# Designing a Minibinder Against Oscillospiraceae Poly(A) Polymerase

The target is poly(A) polymerase from Oscillospiraceae, possibly a single domain of it.

Target sequence: MKLYHFTVGELAALMERVKGNVALIMEDGVAFAINSKLSQLYALRMLMNQSPDGYLSPELRVEDPKDRELILSYLMQRCSRVSGWAS

Starting binder: MPEFKSKEELEKFLEDTMEIILSLFYRKIVKGGSPEAIRRYKILVKELEKLKKEAIKEWEEENQ

Here is the predicted structure of the unmutated complex.
Amino acid sequence: MKLYHFTVGELAALMERVKGNVALIMEDGVAFAINSKLSQLYALRMLMNQSPDGYLSPELRVEDPKDRELILSYLMQRCSRVSGWAS
Amino acid sequence: MPEFKSKEELEKFLEDTMEIILSLFYRKIVKGGSPEAIRRYKILVKELEKLKKEAIKEWEEENQ
């Protein structure tokens, strides 16, 4: 699943809520686990390097269906507030 | 992910990692010096400091 226009704080807060494995999908398709705060900081090097505007747009592999539902619910709330889902 | 033999090794790694992230943000976003970019930079520093503190805490809990 792909996130759009996240701050570092938003991504970290979302990761506090997940219970199962979550991995960042890198450009070569390799998955990098980001469940720990250390791994999140390490991943932010790559995410910030790729960011043109300082916002993060990671592609995540979310293994737990409950975590996918949680993230999708959050995204739907963001989408309705931003009104950007029609683009 | 690297494994660390001591808290000092972990702290050095985290400090180096934060410096890289902040340098990337500074070059892309803050270089022009706008008030908003400076505000975002200050927020990012706080967010990264929180993550660093939490990462150290997690490591200590695993190694005690």

All structures and effects described here were computed for the binding interface, not measured.

## The two binder helices

The first variant combined L14→A and I20→T in helix 1. L14 had grazed target L38 and L41, while I20 lay against target R45. The predicted verdict was improved binding. A14 still brushed L41 and T20 kept the R45 contact, while binder E58 gained target S36 but lost its salt bridge to target K37. Neither position seemed to need a large hydrophobic side chain. Both mutations entered the running best.

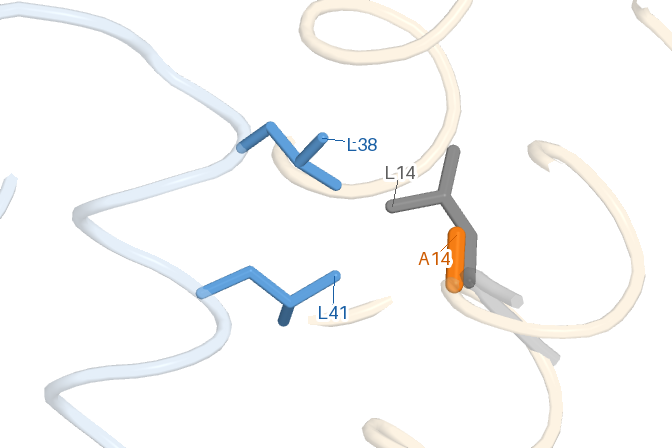
L14→A beside target L38 and L41, with the old side chain gray, the new one orange and target residues blue. Throughout, dashed lines are the polar contacts of just the one model drawn; a bond that most other predictions lack is treated as absent in the text.

In helix 2, R40→Y came with L51→Y. R40 had hydrogen-bonded to the backbone of target D53 and touched Y55; L51 had rested on target K37, Q40 and L41. Predicted binding worsened sharply, and the pair was dropped. Y40 moved to target T7, V8 and G9, and Y51 added target A12, L44 and a hydrogen bond to Q40. Binder I29, however, lost target D53 and G54, so the rings may have gained their contacts at that loop's expense.

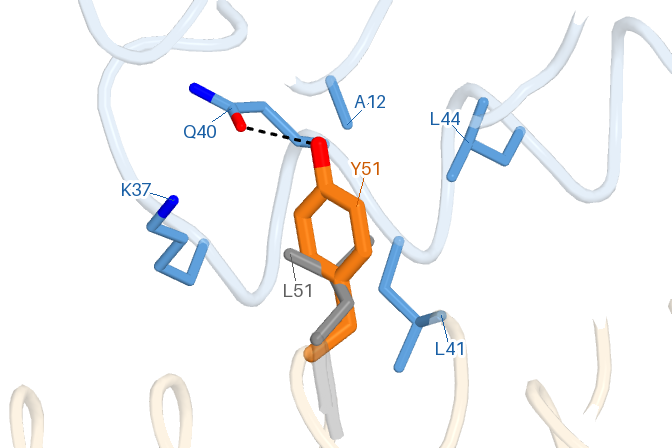
L51→Y with target A12, K37, Q40, L41 and L44.

M1→G, in the N-terminal loop, was paired with R40→Q. M1 had covered target F32, L38, S39 and Y42, and R40 had reached target D53 and Y55. With these in place, predicted binding stayed level, so neither was kept. G1 made no lasting contact and Q40 only skimmed target T7, suggesting that both original sets of contacts were dispensable.

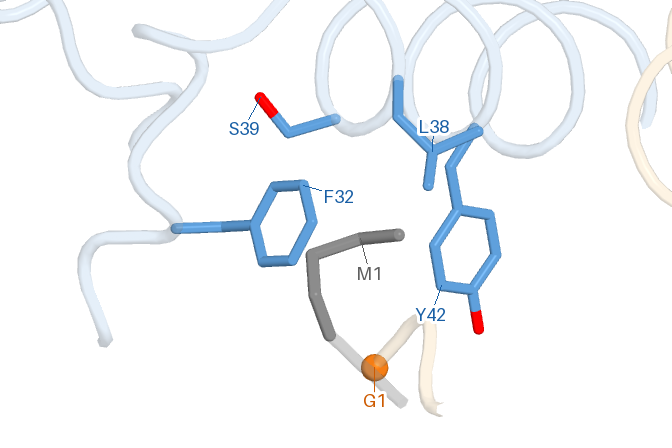
M1→G with target F32, L38, S39 and Y42.

## The ends of the interface

I29→H and E58→W altered opposite ends of the site. I29 had touched target D53 and G54; E58 had contacted target S36 and K37, hydrogen-bonding to the K37 backbone. This binder was predicted to underperform the running best by far and was discarded. It could not be placed reliably, leaving the cause uncertain, though tryptophan may be too bulky for the spot beside K37.

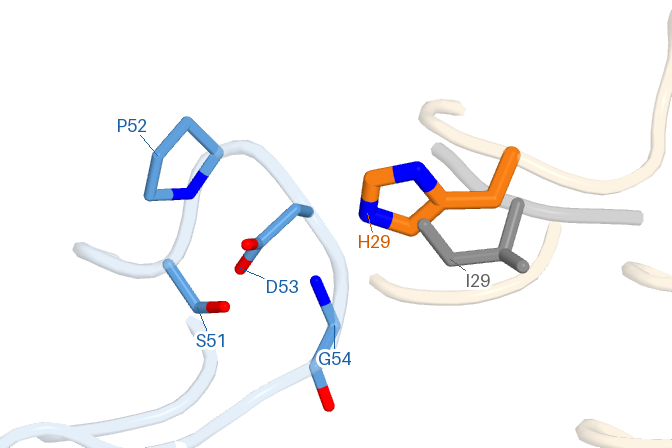
I29→H with target S51, P52, D53 and G54.

I29→Y replaced the same contact with target D53 and G54, while K52→L removed a lysine that grazed target L41. In silico, affinity declined relative to the running best, and both were rejected. Y29 retained only D53, and L52 had no persistent partner. A ring may fit this target loop less well than isoleucine.

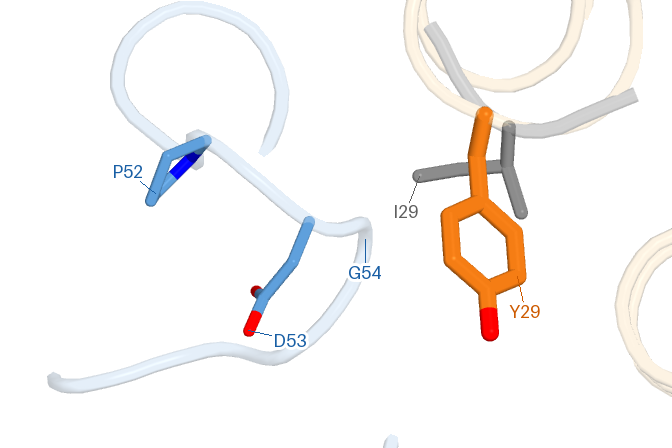
I29→Y with target P52, D53 and G54.

## The central patch and the N-terminus

I21→M accompanied E58→D. I21 had nestled against target L44, R45 and M48, and E58 against target S36 and K37. The modelled binder appeared to underperform the running best badly, and was set aside. M21 lost M48, binder K28 lost its hydrogen bond to that residue, and D58 hardly reached K37. Aspartate, one carbon shorter, probably could not span the gap, although methionine may also have cost something.

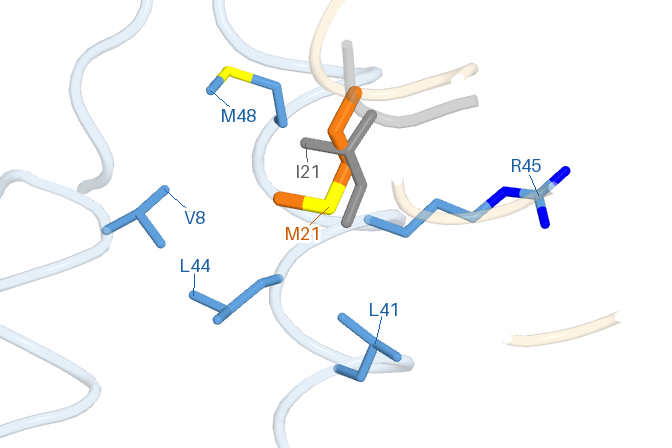
I21→M with target V8, L41, L44, R45 and M48.

M1→L and L44→T changed the binder residues lying on target F32, L38, S39 and Y42, and on target V8, respectively. The predicted verdict was unchanged binding, so the running best stood. L1 kept all but F32, and T44 only brushed V8 and G9. Binder I21 and F25 picked up V8, perhaps compensating for the smaller threonine.

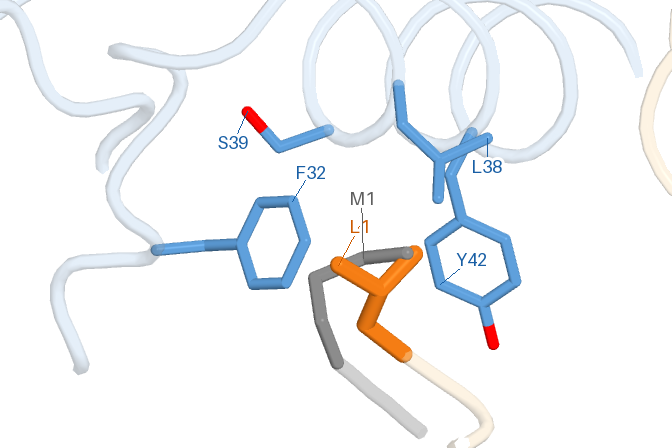
M1→L with target F32, L38, S39 and Y42.

M1→D altered that N-terminal contact again, alongside T17→Q in helix 1, where threonine had touched target L41, Y42 and R45. Predicted binding held steady, and neither was adopted. D1 had no stable contact, further evidence that position 1 contributed little. Q17 kept L41 and Y42 and hydrogen-bonded to R45, so a flexible polar side chain seemed acceptable there.

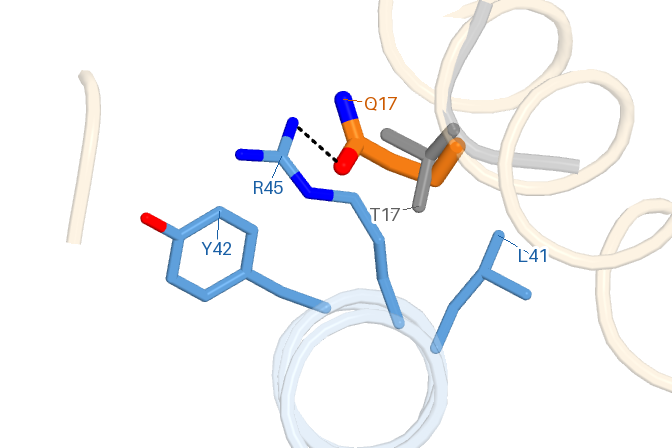
T17→Q with target L41, Y42 and R45.

T17→W and I21→E replaced neighbors one helical turn apart, which together had covered target L41, Y42, L44, R45 and M48. With these in place, predicted binding fell steeply, and both were dropped. W17 lay on L41, L44 and R45. E21 formed a salt bridge with R45 but gave up L44 and M48, while binder L24 lost target M48 and N49. The charge pair probably could not repay the lost hydrophobic contact, and tryptophan may have crowded the helix.

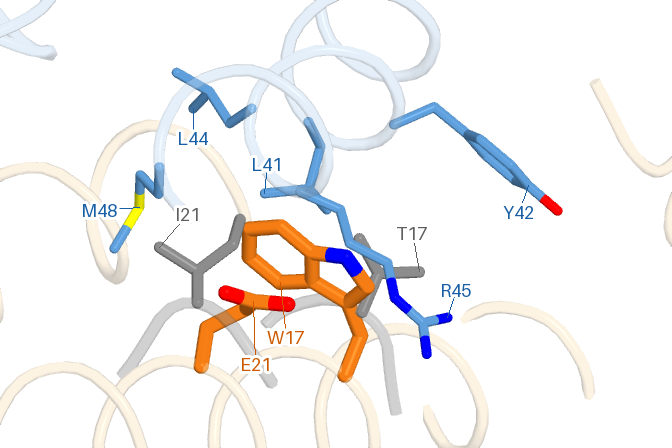
T17→W and I21→E with target L41, Y42, L44, R45 and M48.

I21→F and F25→Y enlarged two helix 1 residues. I21 had contacted target L44, R45 and M48, and F25 target M48 and G54. This binder was predicted to fall far short of the running best and was not kept. It shifted on the target, with F21 meeting V8, M48 and G54, and Y25 meeting D53 and G54. Binder T20 also lost target R45. The added bulk likely did not fit the original placement.

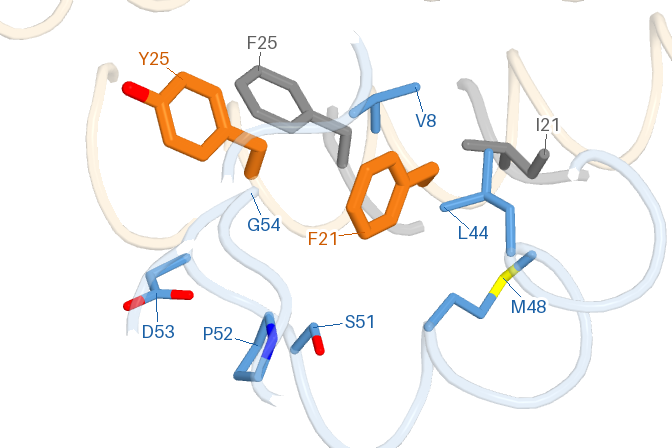
I21→F and F25→Y with target V8, L44, M48 and the S51–G54 loop.

## Around target G9 and L38

E47→R and A55→P both lay in helix 2. E47 had touched target V8 and G9, hydrogen-bonding to the G9 backbone, and A55 had sat against target K37 and L38. In silico, affinity dropped far below the running best, and the variant was rejected. The binder shifted: R47 lay along target G9, A12 and A13 without the hydrogen bond, and P55 added target L41. Proline lacks the backbone NH that a helix needs, so distortion may have contributed.

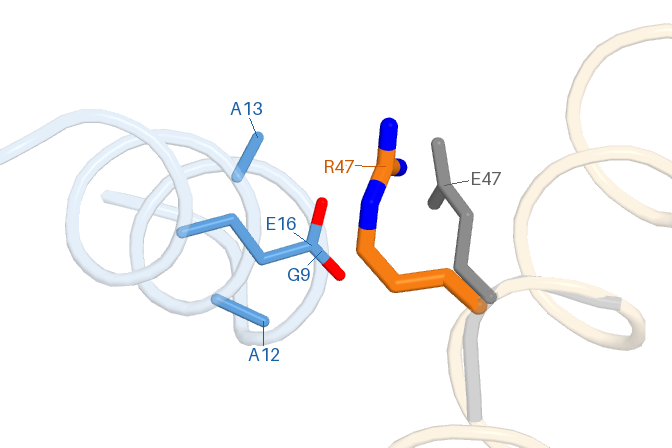
E47→R with target G9, A12, A13 and E16, the old binder overlaid on the new pose.

F4→M, in the N-terminal loop, came with A14→G. F4 had leaned on target L38, and A14 had grazed target L41. The modelled binder appeared much weaker than the running best, so neither was retained. M4 only skimmed L38, G14 lost steady contact, and binder T20 left target R45. Losing the ring may have exposed L38, while glycine may have loosened helix 1.

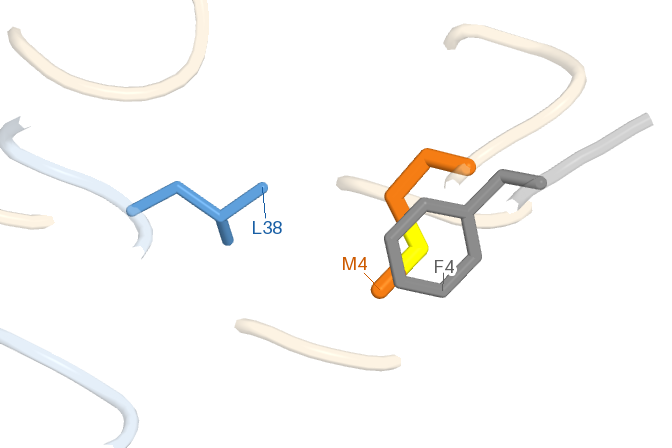
F4→M beside target L38.

R40→K and E47→Q were made together in helix 2. R40 had engaged target D53 and Y55, and E47 target V8 and G9. The predicted verdict was improved binding. K40 lay against the target's C-terminal S87, with a backbone hydrogen bond, and Q47 kept the hydrogen bond to G9. Binder I21 and F25 moved from target M48 to V8. A neutral amide may suit the G9 site better than a carboxylate, though the two effects were not separated. Both joined the running best.

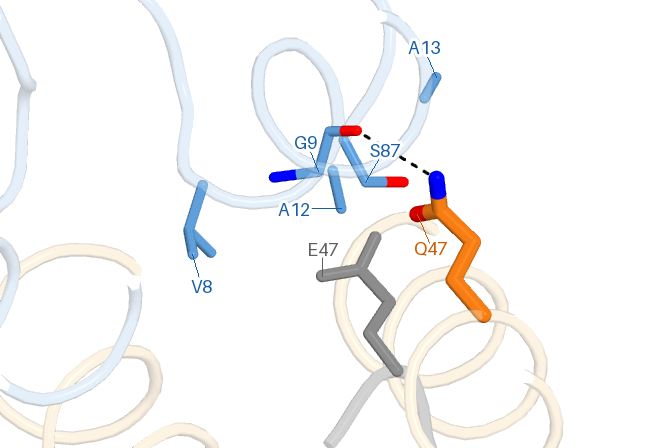
E47→Q with target V8, G9, A12, A13 and S87.

## Around target M48 and K37

L24→N, in helix 1, was paired with the reversion K40→R. L24 had rested on target M48 and N49, and K40 on target S87. Predicted binding was steady, and the running best was retained. N24 kept M48 and hydrogen-bonded to N49, while R40 merely brushed target T7. This hinted that Q47 mattered more than K40 in the preceding gain, although N24 could have masked a loss.

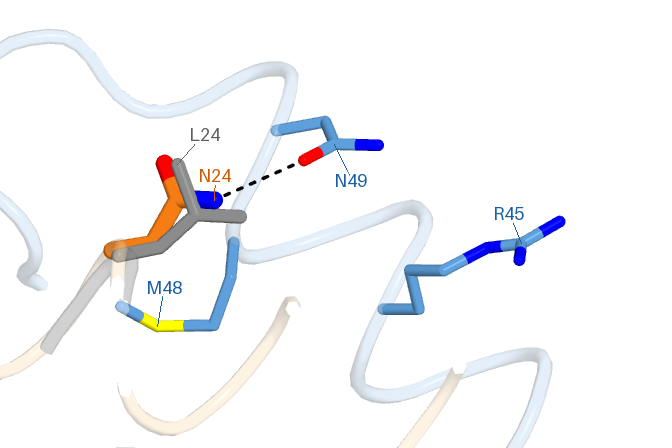
L24→N with target R45, M48 and N49.

F25→L and E58→Q changed residues touching target V8 and target S36 and K37, respectively. With these in place, predicted binding fell heavily, and both were discarded. Each new residue kept its predecessor's contacts, which therefore explain little. Elsewhere, binder I21 lost target V8 and I29 lost target Y55. The smaller leucine, or the missing negative charge near K37, may have been responsible.

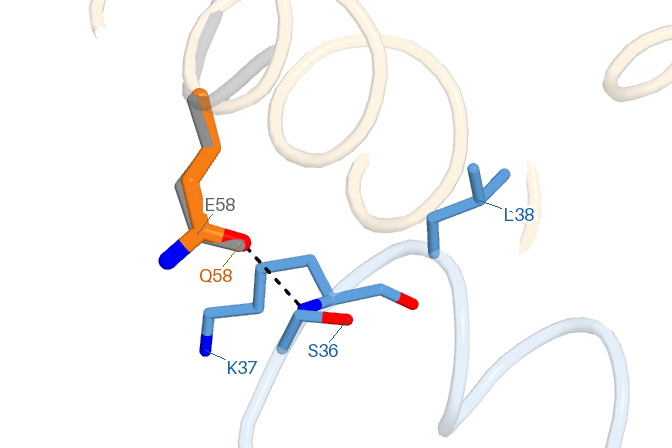
E58→Q with target S36, K37 and L38.

K28→L accompanied A55→D. K28, in helix 1, had hydrogen-bonded to the backbone of target M48 and S51 and touched G54; A55 had fitted against target K37 and L38. This binder was predicted to underperform the running best severely and was dropped. No dependable arrangement emerged, so explanations are tentative: leucine's side chain cannot donate hydrogen bonds, and aspartate would put a charge against hydrophobic L38.

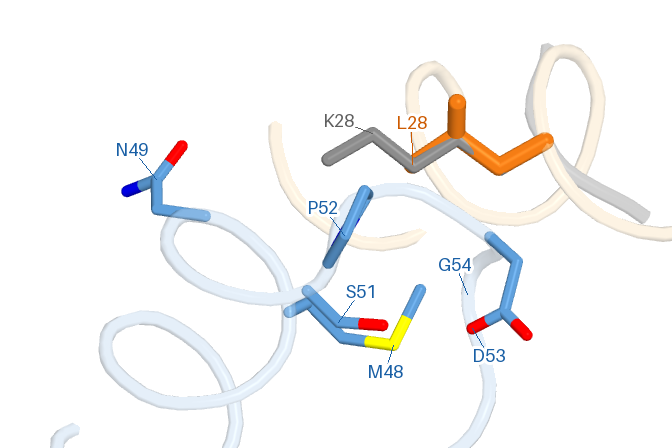
K28→L with target M48, N49 and S51–G54, the variant overlaid on the earlier design's pose.

K52→P and A55→L altered helix 2, where K52 had grazed target L41 and A55 had met target K37 and L38. In silico, affinity declined greatly, and the pair was rejected. The binder's placement was again uncertain. Proline may have disrupted the helix, or leucine may have overfilled the space that alanine occupied.

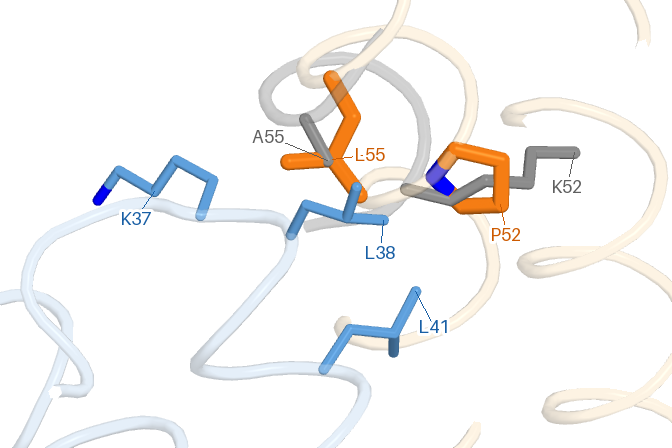
A55→L and K52→P with target K37, L38 and L41, the variant overlaid on the earlier design's pose.

## What the target favors

The best design carried L14→A, I20→T, R40→K and E47→Q. Its interface was confidently modelled, and it was predicted to bind far better than the starting binder.

Final binder: MPEFKSKEELEKFAEDTMETILSLFYRKIVKGGSPEAIRKYKILVKQLEKLKKEAIKEWEEENQ

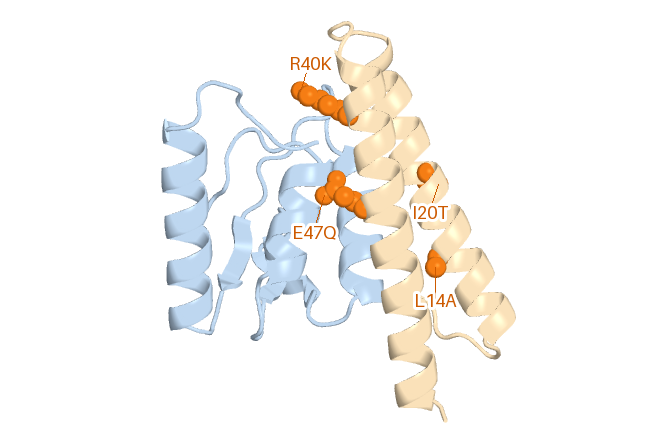
The final complex, with the target pale blue, the binder pale orange and side chains that differ from the start as orange spheres.

Because mutations came in pairs, single-position preferences remain inferences. The predictions favor a hydrophobic center, with binder F4, L10 and F13 on target L38, L51 on target L41, and I21 and F25 on target V8. Around it they favor K28 donating hydrogen bonds to the target backbone at M48 and S51, I29 against the adjoining loop, and neutral Q47 at target G9. Beside target K37, they favor a small A55 and a full-length, charged E58.

Binder positions 1 and 40 appeared permissive, position 14 accepted alanine, and positions 17, 20, 24 and 44 accepted modest polar side chains. The predictions argue against added aromatic bulk, a charge at position 21, and proline or glycine within the helices, even when the change brings new contacts.